The target is a methyltransferase domain-containing protein from Ferrimonas.

Target sequence: MRQFAHRESAAVAPAISHADTWRYLKQGWRHWVPDQARTLAWGVEPELAECLAKLGYRVGYVVPHKPEDADDSIMEWHVGSLSDVPDSADVELMVVKTSECTPSRSAGLFAEAKRLLRCSGVLVQICGRSGKESAGRNIVQGFKAGWSLRARYDAGPAEGSVTLVWQKL

Starting minibinder sequence: MEDKYDRAFKYVVEYSDELAEKLLEFAASKNKDEFEAIYKFYKYLKKNKSDGEDALEEFISLYDD

In silico complex, binder last:
């Protein structure tokens, strides 16, 4: 019988000022992701994106505005939204956080992730506030969009948050 | 690589989006494994001829005993 359980991956240097960032990195989704994966991060706190880069992932951080103190040596910065990232079909991991996960908002995410991820690529969908309340509908929407769910973690920072791990087959 | 849970999810979602959503919400509310809940409901649907929402209510009464 297959179980979805949290497993802490290799040692991680957390951003101490954001305990919630560290919690996401302790989730076991790294099991499905190759070492040094080409990664896009969107909607996540800068601390999480930096932690992904320190784990060895090749991070492109998608932000609406590039801060003046952005460090280009740690990760690549993409100003805009996911739709502004050109097709490459070489992304292996996407780590995406939204404050609200509804089926209509997730449909767009699923479409953009399908465009960007290579086959077997992994989408980590972090659903913030009210994630648990909408999780079932989000899960159904993901399967309708052709995704395979690999895990669900109820380890969000606020009540009702959930993380869904999807794989593009 | 499609596994038994992928097949079960696809079947249940094709049968009824609404019932799949309700089952997942029920399983989460009871701290039950959603993958196993969907898999067991998929097997229930293949063995039984109940219609729509009656199928889920019947399944839940058996599953949550």
């Amino acid at each position: 019988m297959r179980q979805f359980a949290h497993r802490e991956s290799a040692a991680v240097a957390p951003a101490i000022s954001h305990a919630d960032t560290w919690r996401y990195l302790k989730q076991g989704w790294r099991h499905w992701v190759p070492d040094q994966a080409r990664t896009l991060a969107w909607g996540v706190e800068p601390e999480l994106a930096e932690c992904l880069a320190k784990l060895g992932y090749r991070v492109g951080y998608v932000v609406p505005h590039k801060p003046e103190d952005a460090d280009d040596s740690i990760m690549e910065w993409h100003v805009g939204s996911l739709s502004d990232v050109p097709d490459s079909a070489d992304v292996e991991l996407m780590v995406v956080k939204t404050s609200e996960c509804t089926p209509s908002r997730s449909a767009g995410l699923f479409a953009e992730a399908k465009r960007l991820l290579r086959c077997s690529g992994v989408l980590v969908q972090i659903c913030g506030r009210s994630g648990k309340e909408s999780a079932g509908r989000n899960i159904v929407q993901g399967f309708k969009a052709g995704w395979s769910l690999r895990a669900r973690y109820d380890a969000g920072p606020a009540e009702g948050s959930v993380t869904l791990v999807w794989q593009k087959l | 690589m499609e596994d038994k849970y992928d097949r079960a999810f696809k079947y249940v979602v094709e049968y009824s989006d609404e019932l799949a959503e309700k089952l997942l919400e029920f399983a989460a509310s009871k701290n039950k494994d959603e993958f196993e809940a969907i898999y067991k409901f998929y097997k229930y649907l293949k063995k039984n001829k109940s219609d729509g929402e009656d199928a889920l209510e019947e399944f839940i009464s058996l599953y949550d005993d």

All structures and effects on binding described here come from computational prediction, not from laboratory measurement.

The first mutant combines Glu34Arg and Glu36Asp in the binder's third helix and is predicted to bind worse than the starting design, which remains the template (the best design so far). Glu34 lies against target Arg152 and forms a salt bridge with it, while Glu36 has no consistent partner. The mutant cannot be placed reliably on the target. Repulsion between the two arginines is a plausible cause, although the mutations are not tested separately.

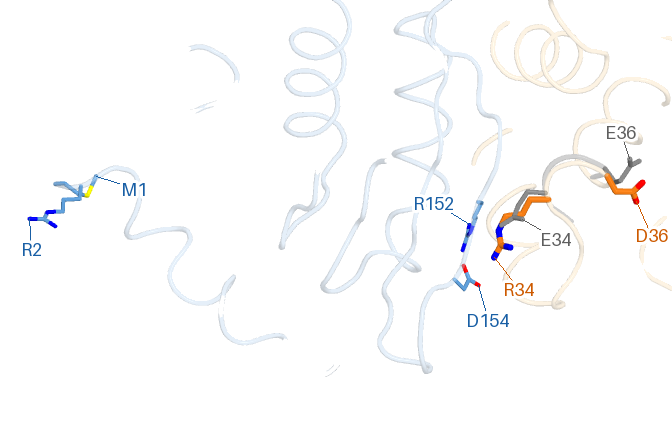
Glu34Arg and Glu36Asp with target Arg152 and Asp154, showing old side chains in gray, new ones in orange and target residues in blue. Each close-up shows one of several predicted models, with close polar atoms joined by dashes; the text counts only contacts that most of the models share.

Glu21Asp, in the second helix, ranks far lower in the prediction. Glu21 rests on target Arg137 and Val140, whereas the mutant has no dependable binding position. Aspartate keeps the charge but is a carbon shorter and less favorable in helices, so reach or helix stability may be at stake.

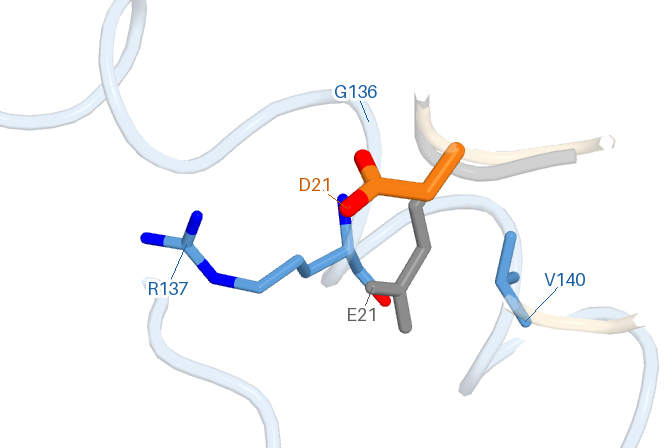
Glu21Asp with target Gly136, Arg137 and Val140.

Val13Ala with Leu24Phe comes out far behind in the prediction. Val13, in the first helix, touches target Val140 and Lys144, and Leu24, in the second, covers target Gly136 and Ile139. The new contacts are uncertain. Alanine could leave a gap, or the phenyl ring could crowd the target helix.

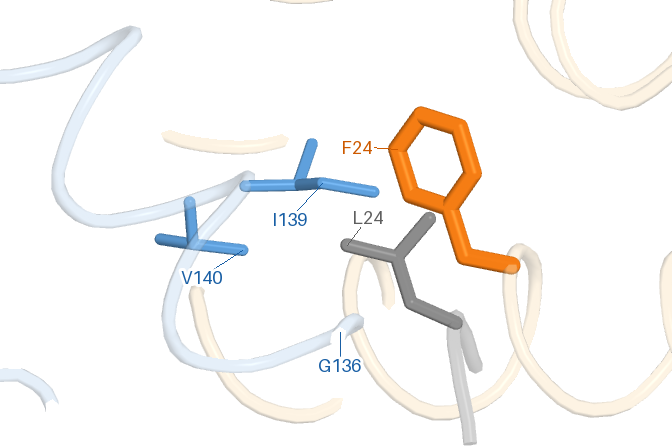
Leu24Phe with target Gly136, Ile139 and Val140.

For Phe35Leu, the predicted effect is strongly negative. From the third helix, Phe35 lies across Leu149, Arg150 and Ala151 on a target strand. No convincing complex emerges with leucine, which is also hydrophobic but may lack the broad, flat face needed to cover this strand.

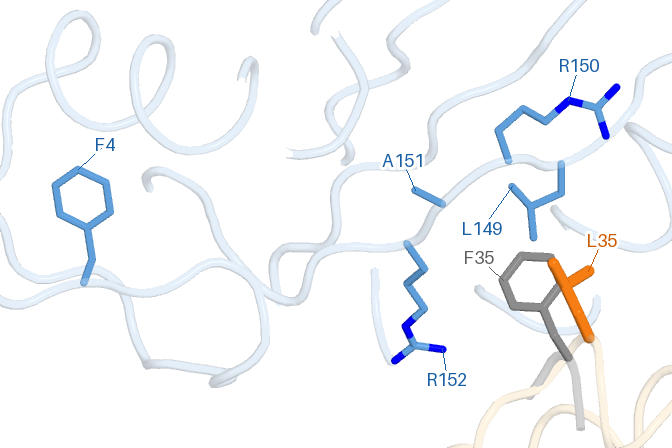
Phe35Leu with target Leu149, Arg150, Ala151 and Arg152.

Asp3Ser, in the binder's opening loop, is predicted to bind worse. Asp3 makes a salt bridge with target Arg2, which neutral serine cannot reproduce. The mutant's placement is uncertain, but the result suggests that negative charge helps here.

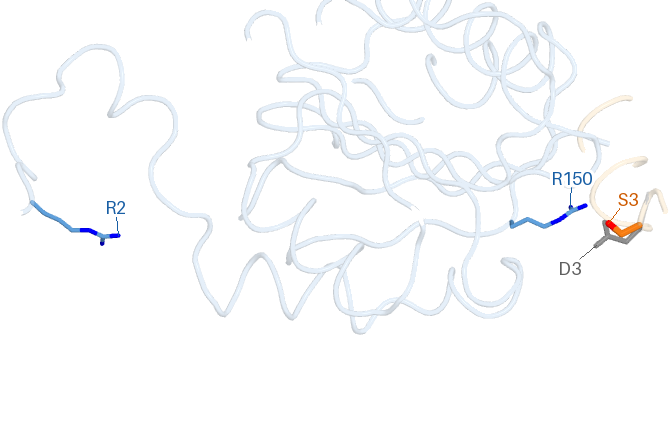
Asp3Ser with target Arg2 and Arg150.

Phe35Tyr scores below the template in the prediction. The ring that covers target Leu149 to Ala151 gains a hydroxyl, and the binder no longer docks reliably. The loss is smaller than with leucine, perhaps because the ring survives, though the hydroxyl may be hard to accommodate.

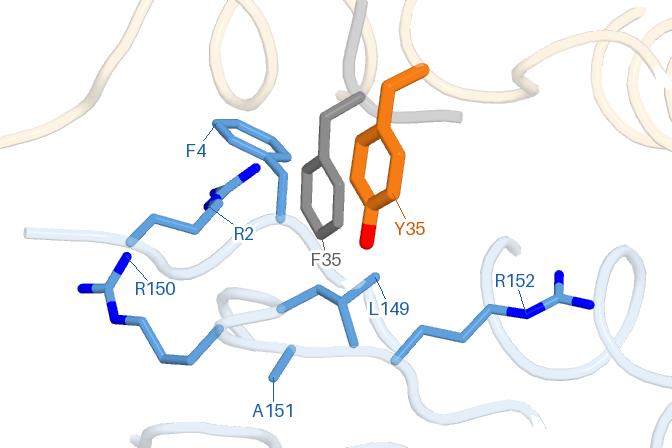
Phe35Tyr with target Phe4, Leu149, Arg150 and Ala151.

Asp6Ala, in the first helix, is predicted to bind much worse. Asp6 forms a hydrogen bond with target Ser148 and a salt bridge with target Arg150. A methyl group can make neither, which probably explains why the mutant finds no clear position.

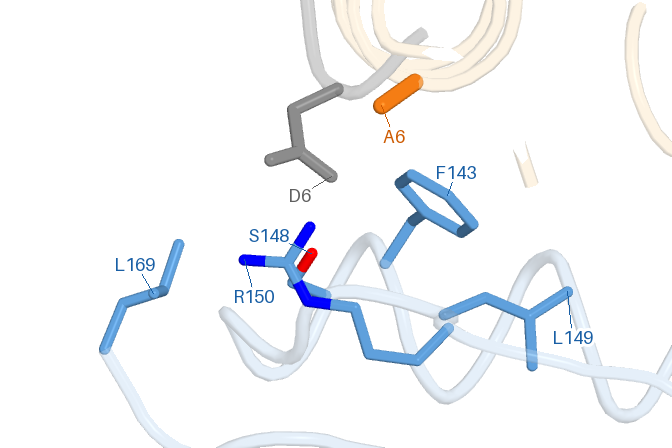
Asp6Ala with target Ser148, Leu149 and Arg150.

The prediction ranks Phe35Met far lower. Methionine offers a flexible chain in place of the rigid ring on target Leu149, Arg150 and Ala151, and the resulting complex is poorly defined. As with leucine, hydrophobicity alone seems insufficient.

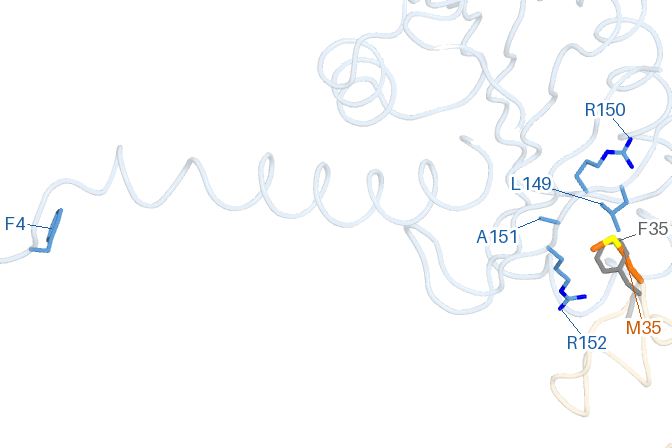
Phe35Met with target Leu149, Arg150, Ala151 and Arg152.

Leu24Gln together with Phe35His has a large negative predicted effect. The mutations bring polar groups to two nonpolar contacts, Leu24 on target Gly136 and Ile139 and Phe35 on the target strand. Burying such groups is costly, but with no trustworthy arrangement and two simultaneous changes, the loss cannot be assigned to either.

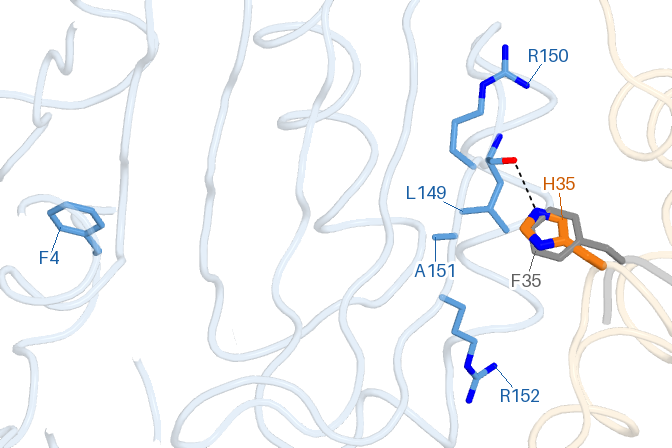
Phe35His with target Leu149, Arg150, Ala151 and Arg152.

Asp6Lys falls far below the template in the prediction. It removes the carboxylate that engages target Ser148 and Arg150 and introduces a charge like the arginine's, leaving the binding position unresolved. Since alanine also fares badly, losing the carboxylate may be explanation enough.

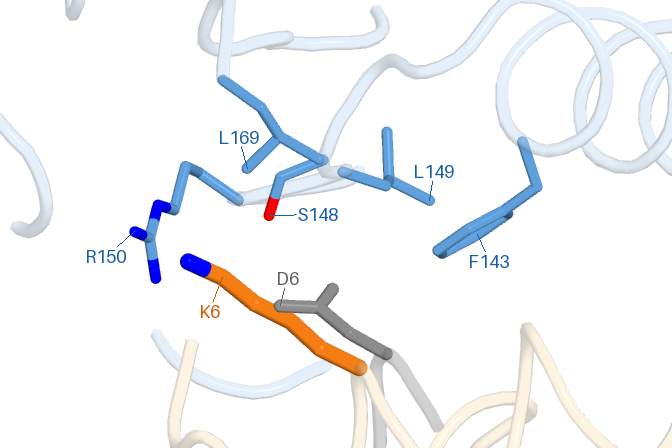
Asp6Lys with target Ser148, Leu149 and Arg150.

Glu25Asn and Ala28Glu, both in the second helix, are together predicted to bind better, and this mutant becomes the template. Position 25 stays peripheral, grazing target Gly136 instead of Arg137. Where Ala28 scarcely reaches target Arg152, Glu28 forms a salt bridge with it, though close to the like-charged target Asp154. Binder Glu21 also gains a salt bridge with target Arg137 and loses contact with Val140. The longer reach at 28 is an attractive explanation, but neither mutation is isolated.

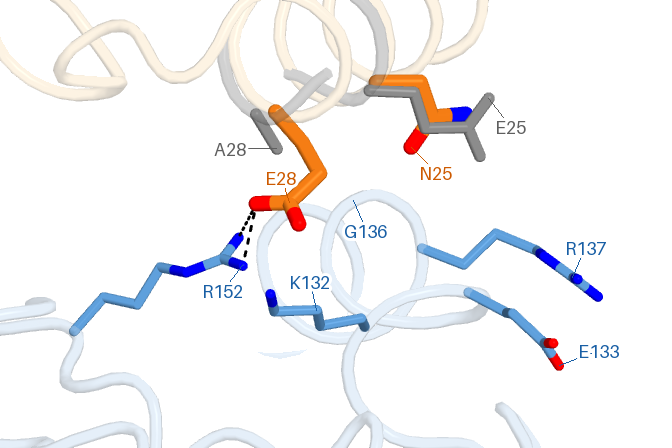
Ala28Glu and Glu25Asn with target Lys132, Gly136, Arg137 and Arg152.

Asp17Glu, early in the second helix, comes out behind the new template in the prediction. Like aspartate, glutamate lies against target Lys144 and pairs with its charge. It also touches target Val140, and binder Glu28 gains a salt bridge with target Lys132. These contacts do not explain the decline.

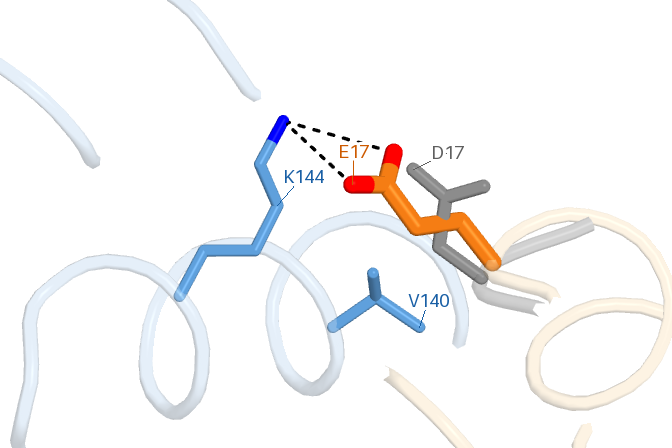
Asp17Glu with target Val140 and Lys144.

Glu2Leu with Leu24Met is predicted to bind far worse. Glu2, in the opening loop, only brushes target Leu169, whereas Leu24 sits firmly on target Gly136 and Ile139. The mutant has no reliable placement. Methionine may fit that surface less snugly, although the loop mutation could also contribute.

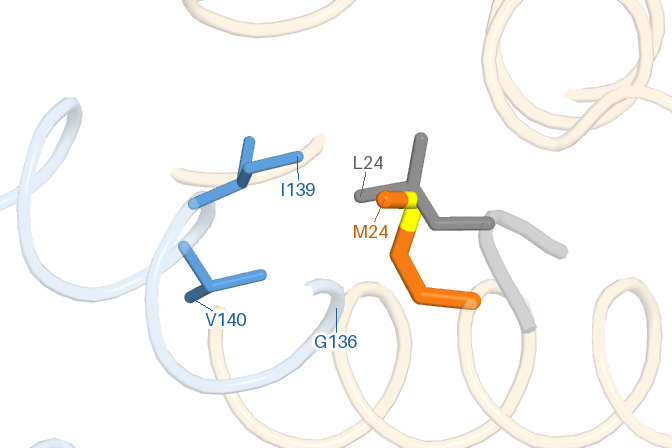
Leu24Met with target Gly136, Ile139 and Val140.

Val13Ile with Glu34Gln comes out ahead in the prediction, and both mutations enter the template. Val13 contacts target Val140 and Lys144, while the larger Ile13 contacts Val140 and Phe143, a more hydrophobic pairing. Gln34 replaces the packing and salt bridge at target Arg152 with a hydrogen bond. Elsewhere, binder Lys10 settles against target Phe143, and binder Asp6 loses its salt bridge to target Arg150. Fuller nonpolar packing may underlie the gain, but the two contributions cannot be separated.

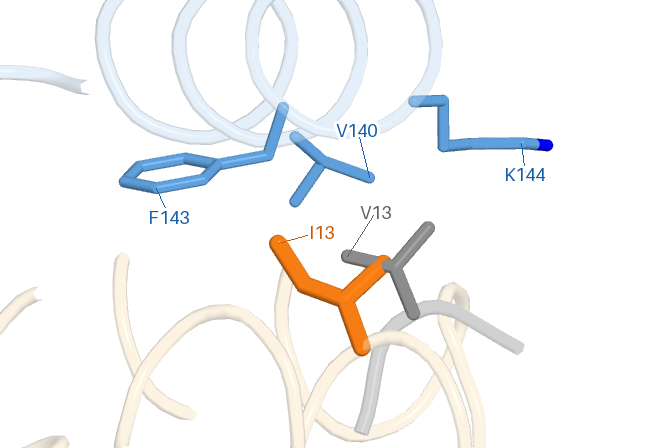
Val13Ile with target Val140, Phe143 and Lys144.

Asp3Thr combined with Phe9Met ranks lower in the prediction. In this template Asp3 has no stable partner, and threonine merely grazes target Arg150. Phe9, in the first helix, spans target Ile139, Phe143 and Leu149, of which methionine keeps only Phe143. Binder Lys10 also leaves Phe143. Asp6 regains its salt bridge and Gln34 rests on target Arg152, apparently without making up for the lost hydrophobic contact.

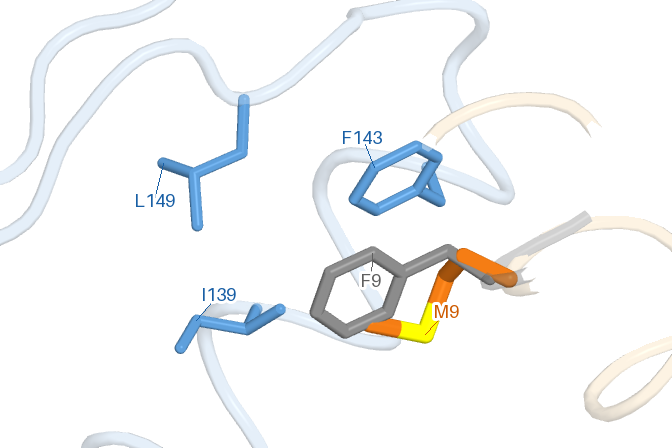
Phe9Met, from the double mutant, with target Ile139, Phe143 and Leu149.

On its own, Phe9Met has a strongly negative predicted effect. Methionine again holds target Phe143 but loses Ile139 and Leu149, suggesting that the ring is needed to bridge the target's helix and strand. Binder Asp6 recovers its salt bridge, while binder Glu28 approaches the like charge of target Asp154. The milder loss in the double mutant hints that Thr3 partly compensates, though its faint contact does not show how.

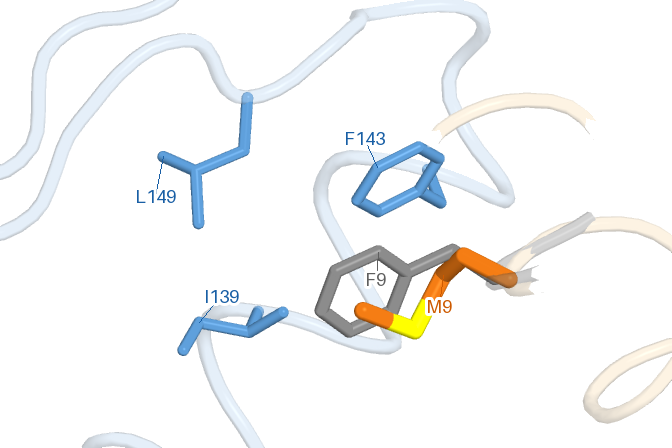
Phe9Met with target Ile139, Phe143 and Leu149.

Glu28Gln is predicted to bind better and is carried forward. Glu28 lies on target Lys132 and forms a salt bridge with target Arg152. Gln28 rests against both and hydrogen-bonds to Arg152 and to the backbone of Lys132. An amide can donate as well as accept hydrogen bonds and carries no charge to repel target Asp154, which may explain its advantage. Elsewhere, the backbone of binder Met1 hydrogen-bonds to target Arg150, Asp6 regains its salt bridge there, Gln34 settles on Arg152, and Lys10 loses contact with target Phe143.

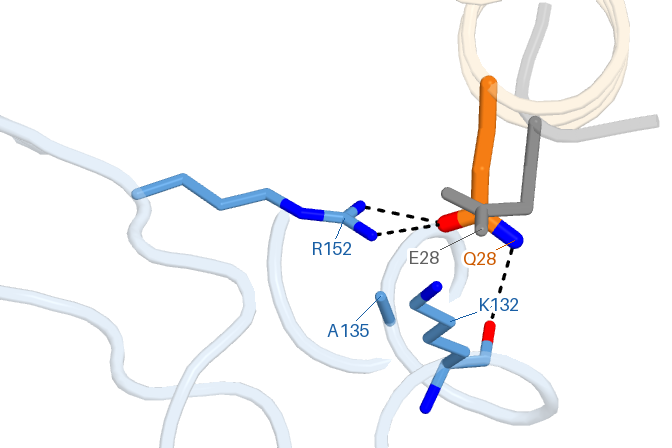
Glu28Gln with target Lys132, Ala135 and Arg152.

This mutant is the best design overall. It differs from the start by Val13Ile, Glu25Asn, Ala28Gln and Glu34Gln, ranks far higher in the prediction, and has a confidently modelled interface.

Final sequence: MEDKYDRAFKYVIEYSDELAEKLLNFAQSKNKDQFEAIYKFYKYLKKNKSDGEDALEEFISLYDD

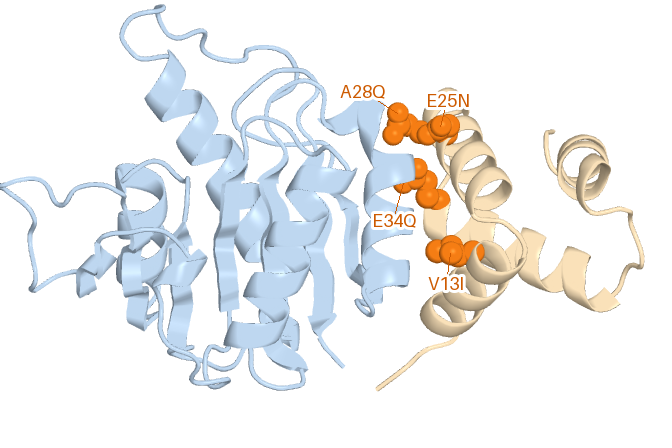
The final complex, with the target in pale blue, the binder in pale orange and side chains that differ from the start as orange spheres.

Against this target, the predictions favor a hydrophobic center covering the helix from Gly136 to Lys144 and the neighboring strand. On the binder, this means phenylalanine at 9 against target Ile139 and Phe143, and another at 35 across target Leu149 to Ala151. Isoleucine at 13 suits target Val140 and Phe143, and leucine at 24 suits target Gly136 and Ile139, although both positions were varied only alongside other mutations.

Around this center, the predictions favor polar side chains matched to a largely basic rim. Binder Asp6 engages target Ser148 and Arg150, Asp17 pairs with target Lys144, and Glu21 lies along target Arg137. Asp3 also appears useful, though its partner varies and is target Arg150 in the final complex. Near target Arg152, neutral glutamine is preferred at 28, and it also serves at 34 in combination with Ile13.

The predictions disfavor replacing either phenylalanine with a flexible chain, adding a hydroxyl at 35, removing the carboxylate at 6, and exchanging aspartate and glutamate at 17 or 21. Positive charge facing target Arg150 or Arg152 is probably best avoided too. A side chain's length and shape appear to matter here as much as its charge.